Designing a minibinder against the acyl-CoA thioester hydrolase YbgC

The surface that the binder covered on YbgC, an acyl-CoA thioester hydrolase from the PVC group, consisted of one β-strand, the loop following it, and a neighbouring patch of loop and helix. Every structure and binding outcome described here came from computation, and none from experiment.

Target sequence: MSETPLASCKTVIRVRYCETDAMSYLHHANFFNYFEIGRTELFRQQGGNYRTMEERGFFLVVVHIECDYKSPGRYDDELTLETRLARQTPAKLEHEYTVMRGETLIAKGKSTLACVDRTGQVQRLTDEILFGDRLSKSRV

Starting binder, 73 residues: GKGDIFLMSVIESWPYTDKNGKEYYARIETTYYLTKNGNIRKEQKVLKSNLTKEQLEKVKKMKSLVDFMKIFQ

Predicted starting complex, target first:
Amino acid sequence: MSETPLASCKTVIRVRYCETDAMSYLHHANFFNYFEIGRTELFRQQGGNYRTMEERGFFLVVVHIECDYKSPGRYDDELTLETRLARQTPAKLEHEYTVMRGETLIAKGKSTLACVDRTGQVQRLTDEILFGDRLSKSRV
Amino acid sequence: GKGDIFLMSVIESWPYTDKNGKEYYARIETTYYLTKNGNIRKEQKVLKSNLTKEQLEKVKKMKSLVDFMKIFQ
Repeated sequence: MSETPLASCKTVIRVRYCETDAMSYLHHANFFNYFEIGRTELFRQQGGNYRTMEERGFFLVVVHIECDYKSPGRYDDELTLETRLARQTPAKLEHEYTVMRGETLIAKGKSTLACVDRTGQVQRLTDEILFGDRLSKSRV
Repeated sequence: GKGDIFLMSVIESWPYTDKNGKEYYARIETTYYLTKNGNIRKEQKVLKSNLTKEQLEKVKKMKSLVDFMKIFQ
């Protein structure tokens, strides 16, 4: 885990009833949905927008994702998700995730994303691909 | 399978420490492929664990960390 990330953000998530099983425990698959929320928000804070990037023909796809479950989450828990951009190369974006309930560690995760075009061909990650939609910023 | 296209991999790590301090864990990789028929196929591989085969089969079906803890109760 990087000591100093390239970028980071914190997102507050309230666990909803629909995200839990019959015993009110958070279904583990929802951590991956939380990670997506976090990296989407982080990209937006960096000046990017996935939707407009996709309209330009570039798609970030998950190649690898992982989660270390530490403690159970429950309905109505207030979770703090920290999302960190740990590494960016021309080939991939690597994020790290930490989910806390107060001072209790709930889960940790990592993801690796690659960029493809509409035909599925791998694209190099450049600032132009990631942030080159300035004329499209007028979207509501 | 033959001709399947790799899509992504997922790794999950499941921990539990019982009342006596004994640690149980399973680290499992699930890899997803697109088959020639257009369906999604998955493969699961145990990367590291101290569980029995029977316990690992239960882990593959679990929904939450509490389900994992119940294996040892």

In the starting model, the binder's first strand paired with the target's strand from V63 to Y69, extending the sheet. Binder R27, on the second strand, formed salt bridges with target E66 and D68. A binder loop met target H27 and H28, and the second helix rested on target Y25, Y69, S71 and P72. In each round a script made substitutions in the incumbent, the best design so far, and the variant was compared with it.

Round 1. I11F, E12D and V66M versus the incumbent, here the starting design, gave a predicted advantage to the incumbent. On the pairing strand, binder F11 kept the isoleucine's contacts with target H64 and E66 and its backbone hydrogen bonds to I65 and C67. Binder E12 had hydrogen-bonded to target H28 and Y69, whereas the shorter aspartate reached only Y69. In the helix, M66 stayed against target Y25 but lost P72. Binder R27 also lost its salt bridge to target D68. Any of these changes could have contributed, and none was kept.

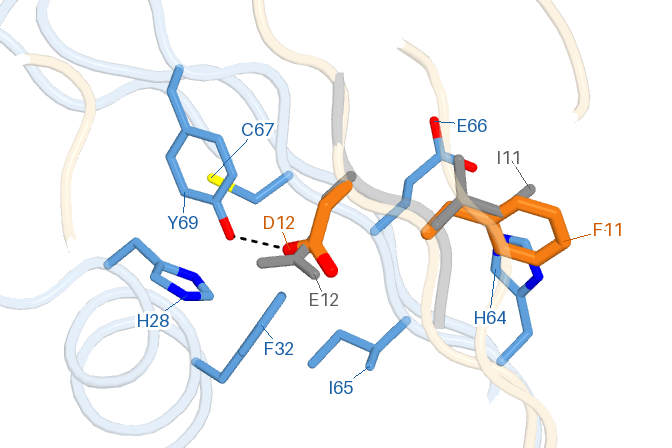
I11F and E12D near target H28, H64, E66 and Y69, with old side chains in gray, new ones in orange and target residues in blue. In every panel, a dashed line is a polar contact in that particular model; only those that persist from model to model count as bonds in the text.

Round 2. The predicted change in binding for K2E, I11V and A26V was an increase. Binder position 2, in a loop, and position 26, on the second strand, had no stable contact with the target before or after. V11 made the same contacts as I11, lying against target H64 and E66 and pairing with I65 and C67. Valine favours β-strands, so the two new valines may have steadied the binder's sheet, but the contacts did not explain the gain. All three substitutions were carried forward.

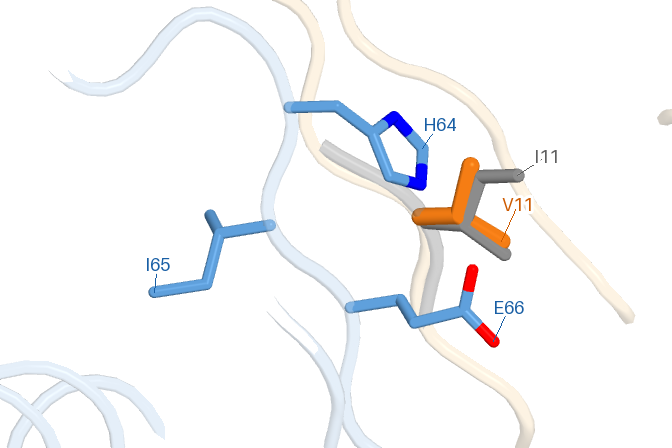
I11V beside target H64, I65 and E66.

Round 3. Consider P15S and K63R, which together tended to improve predicted binding. Binder P15 had rested on target Y69, and the serine only grazed it. In the binder's loop, R63 did what the lysine had done, lying against target H27 and hydrogen-bonding to H28 through the backbone. Replacing proline may have relaxed the pairing strand, although no new contact accounted for the result. Both substitutions joined the incumbent.

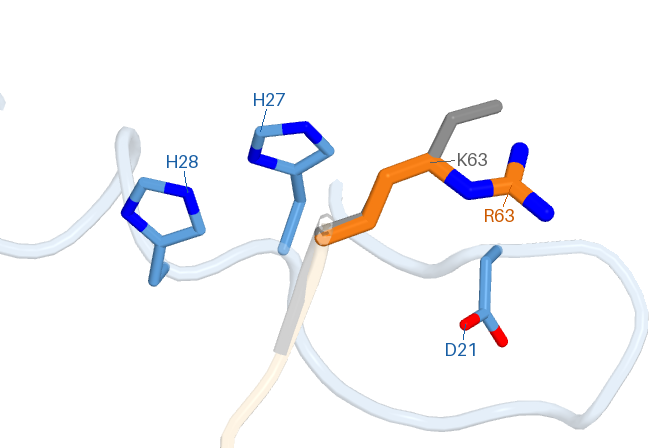
K63R beside target D21, H27 and H28.

Round 4. With V11I, E12N and V66F, the modelled binder was likely on par with the incumbent. Binder I11 matched the valine's contacts. N12 kept the hydrogen bond and packing with target Y69, but lost the glutamate's bond to H28 and its contact with F32. F66 held target Y25 and let go of P72, which binder M69 picked up, while binder R63 gained a salt bridge to target D21. Gains and losses may have cancelled, and the incumbent stayed.

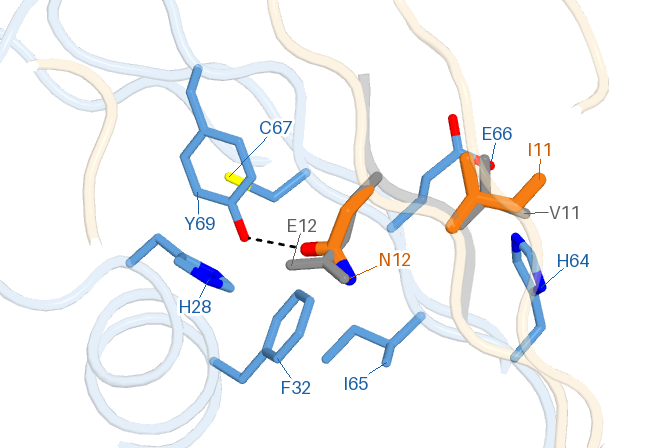
V11I and E12N near target H28, F32, H64, E66 and Y69.

Round 5. Per the model, F6Y, E12D and V66M probably left recognition of the target intact. Binder F6, early in the first strand, had only brushed target V63, and tyrosine added a hydrogen bond to that residue's backbone. D12 again bonded to target Y69 but not H28, and M66 again lost target P72, which binder M69 covered. E12D and V66M had also been in round 1, so this tie cast some suspicion on I11F, though the backgrounds differed and Y6 may have compensated. Nothing was adopted.

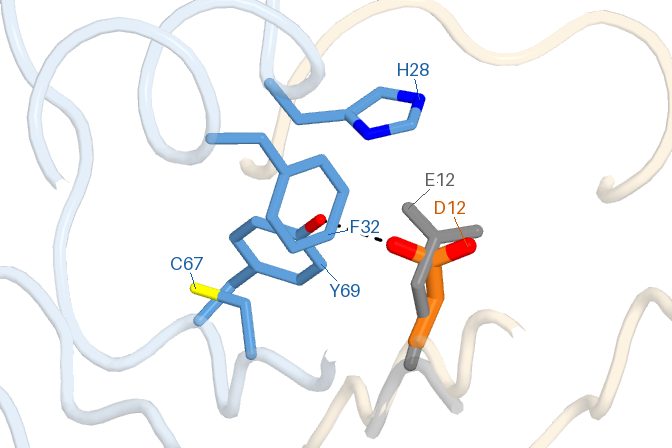
E12D among target H28, F32, C67 and Y69.

Round 6. F6Y and V11E against the incumbent came out as a predicted tie. Binder Y6 again bonded to the backbone of target V63. E11 preserved the strand pairing and the packing on target H64 and E66, but put a negative charge close to E66. Either both changes mattered little, or the new bond offset the repulsion. The incumbent was unchanged.

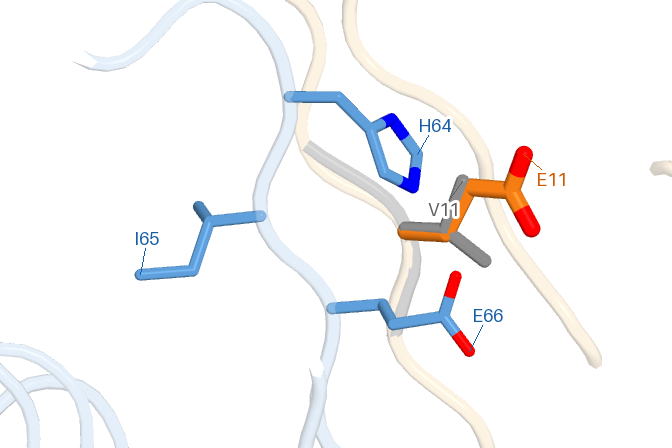
V11E beside target H64, I65 and E66.

Round 7. For V11F and E12K, the computed change in binding was a large decrease. The variant could not be placed on the target with confidence, so its contacts were unknown. Lysine cannot accept hydrogen bonds as binder E12 could at target H28 and Y69, and it reversed the charge there. Phenylalanine added bulk over target H64 and E66, as in round 1. Either or both may have upset the pairing strand, and the variant was dropped.

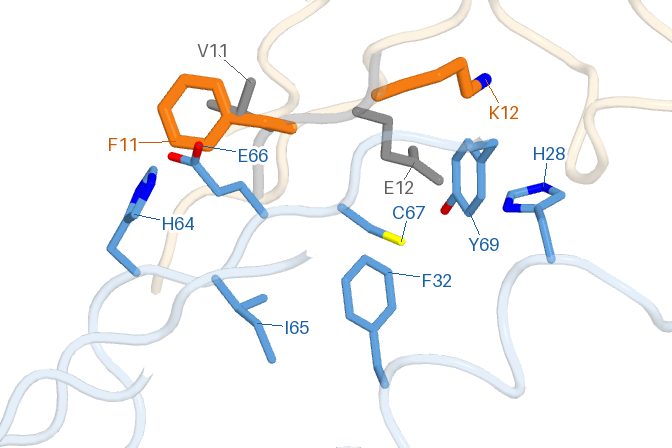
V11F and E12K, with the variant laid onto the earlier design's pose, near target H28, H64, E66 and Y69.

Round 8. Consider next F6R, E12F and S15T, which tended to worsen predicted binding. Binder R6 lost even the light contact with target V63, and T15 merely skimmed target D68, Y69 and K70. F12 lay against target H28, F32 and Y69 but could form neither of the glutamate's hydrogen bonds. This suggested that the aromatic cluster preferred a polar partner to another ring, although the substitution was not tested alone. None of the three was kept.

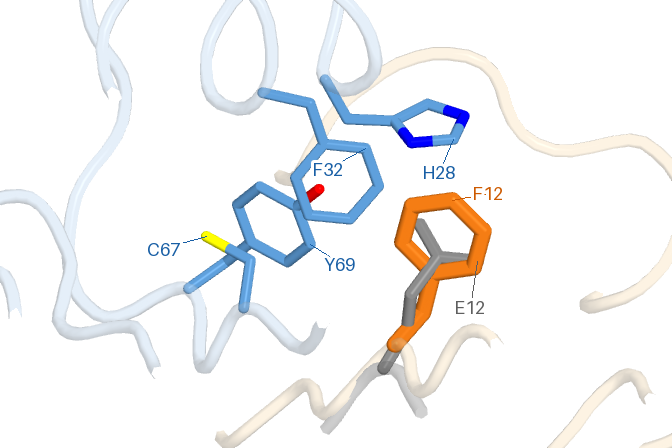
E12F among target H28, F32, C67 and Y69.

Round 9. S64T gave a binder expected to be about as tight as the incumbent. In the binder's loop, the serine had lightly touched target D21, Y25, L26 and H28. Threonine, with its extra methyl group, settled against Y25 alone. One firmer contact apparently did no more than several faint ones, and serine stayed.

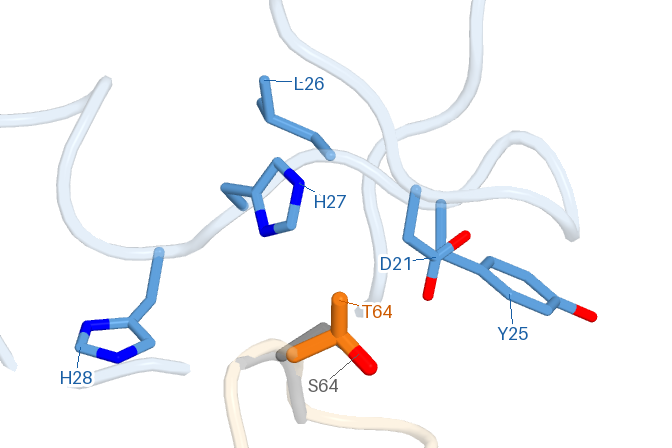
S64T near target D21, Y25, L26, H27 and H28.

Round 10. According to the model, L7R and V10F probably impaired recognition of the target. Binder L7 had grazed target V62 and V63, and the arginine grazed only V63. F10 occupied the valine's hydrophobic site against target F32 and I65. Elsewhere, binder M8 lost target V63, binder F6 gained target V61, and binder M62 formed a backbone hydrogen bond to target H28. The shifts along the strand suggested that the larger ring, or the new charge, had disturbed its fit. The incumbent stood.

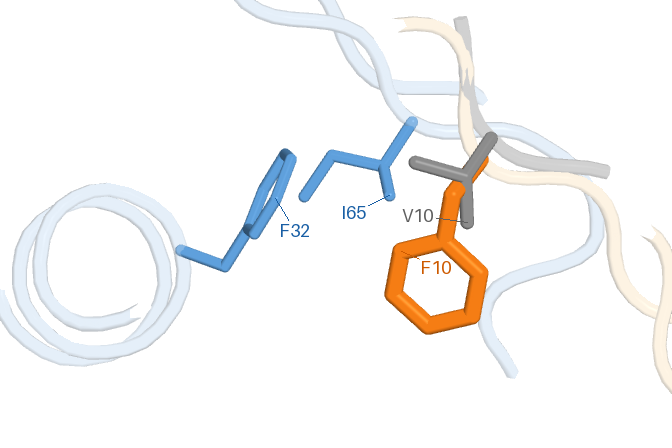
V10F against target F32 and I65.

Round 11. M62A versus the incumbent gave a predicted advantage to the variant. In the binder's loop, the methionine had made only slight contact with target H28, whereas the alanine formed a backbone hydrogen bond to it. Removing a long, flexible side chain may have helped the loop settle. The bond was an incomplete explanation, since methionine had also made it in the starting design and in round 10. This substitution, tested alone, was carried forward.

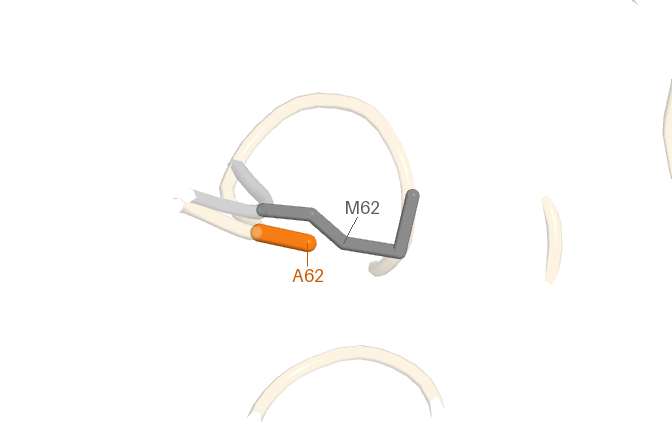
M62A, with no target residue close enough to be drawn.

Round 12. The predicted effect of L7W and L65R on binding was a large decrease. Binder W7 touched target V62 and V63 as lightly as the leucine had. In the helix, L65 had nestled against target Y69, K70, S71 and P72. The arginine gained a hydrogen bond to the backbone of K70 and kept the other contacts except Y69. Trading a hydrophobic contact on that ring for a charged group was the likelier cause, though the tryptophan could not be excluded. Both were discarded.

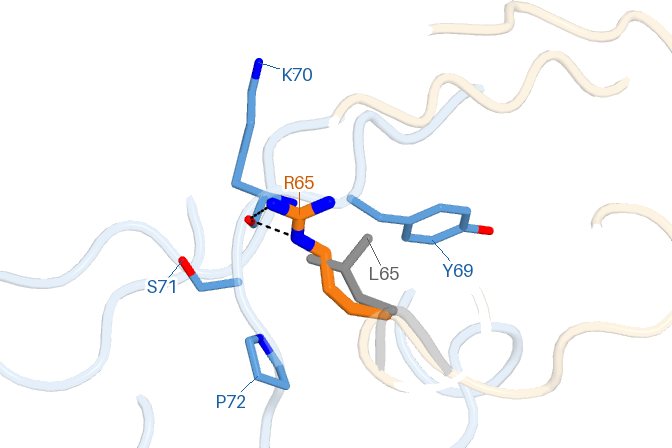
L65R against target Y69, K70, S71 and P72.

Round 13. Consider E12L, R27Y and R63Q, a combination that tended to weaken modelled binding. Binder L12 lay against target F32 and Y69 without the hydrogen bonds to H28 and Y69. Y27 made no lasting contact, so both salt bridges to target E66 and D68 disappeared. Q63 kept the arginine's contacts with target H27 and H28, but binder A62 lost its bond to H28. The missing polar interactions plausibly explained the decline, without showing which mattered most. The incumbent remained.

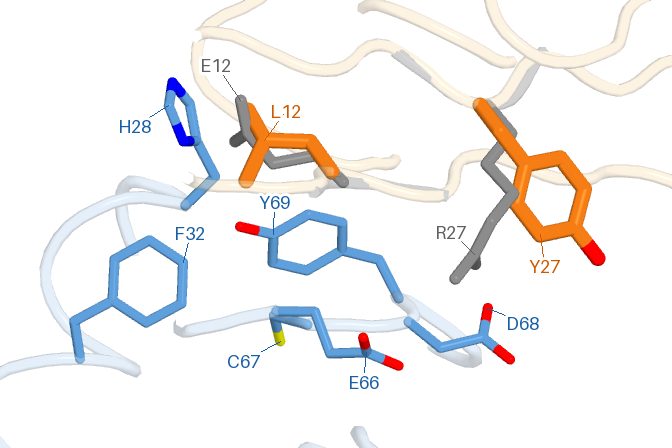
E12L and R27Y near target H28, F32, E66, D68 and Y69.

Round 14. With R63S, predicted binding was likely level with the incumbent's. Binder S63 kept the packing on target H27 and the backbone bond to H28, and added a hydrogen bond to target D21. Lysine, arginine, glutamine and serine had all made the first two contacts, which suggested that these depended little on the side chain. Arginine was retained.

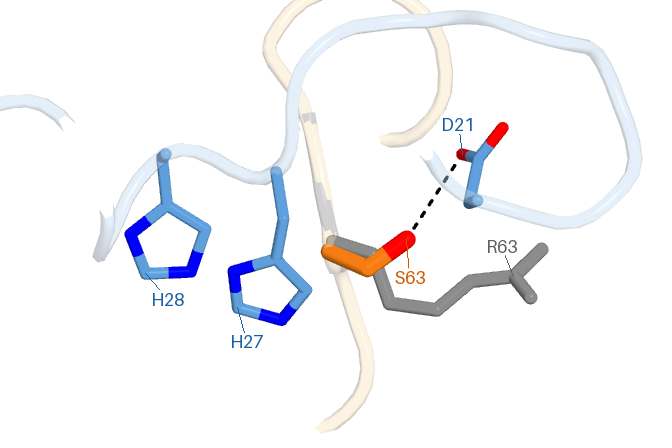
R63S beside target D21, H27 and H28.

Round 15. Per the model, V11I, W14F and S15P probably impaired recognition severely. Binder I11 made the usual contacts with the target's strand, F14 lay against target H28 and Y69 as the tryptophan had, and P15 rested on Y69 again. The contacts therefore offered no explanation. The smaller ring at position 14 may have covered its partners less well, but the other two substitutions also undid parts of the winning changes from rounds 2 and 3. The variant was set aside.

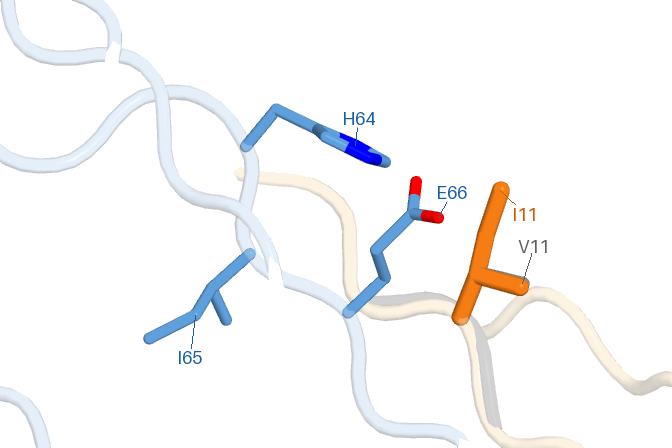
V11I beside target H64, I65 and E66.

Round 16. A62I against the incumbent was a tie in predicted binding. Binder I62 lost the alanine's backbone hydrogen bond and only brushed target H28, much as methionine had. Neither that bond nor a very small side chain therefore seemed essential, which left the reason for the gain in round 11 uncertain. Alanine stayed.

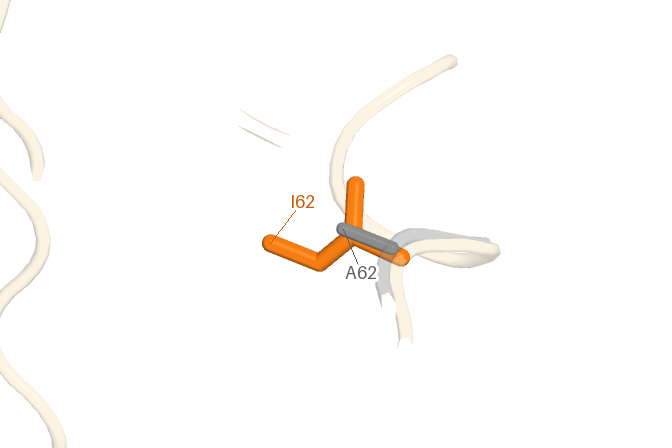
A62I, with no target residue near enough to be shown.

The best design overall was the one from round 11, carrying K2E, I11V, P15S, A26V, M62A and K63R. It was predicted to bind far better than the starting design, with a confidently modelled interface.

Final binder: GEGDIFLMSVVESWSYTDKNGKEYYVRIETTYYLTKNGNIRKEQKVLKSNLTKEQLEKVKKARSLVDFMKIFQ

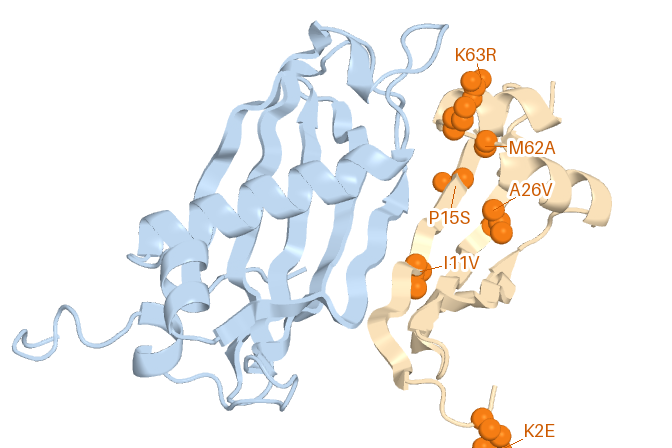
The whole final complex, with the target in pale blue, the binder in pale orange and the side chains that differ from the start as orange spheres.

The predictions favoured a binder that paired with the target's strand through the backbones of binder S9, V11 and S13, with the two serines also hydrogen-bonding to target H64 and D68. Hydrophobic M8 covered target V62 and V63, and compact V10 fitted against F32 and I65. Position 12 did best with a polar side chain able to bond to target Y69, glutamate also reaching H28. The best design kept W14 against target H28 and Y69, positive R27 opposite target E66 and D68, and hydrophobic L65 and V66 over the patch formed by target Y69, P72 and Y25. In the binder's loop, alanine or isoleucine suited position 62, and positions 63 and 64 tolerated the single changes of rounds 14 and 9.

The predictions disfavoured variants with phenylalanine at binder position 10, 11 or 14, a hydrophobic or positive residue at 12, tyrosine in place of R27, or arginine in place of L65. Each of these came with other substitutions, so they were cautions rather than isolated effects.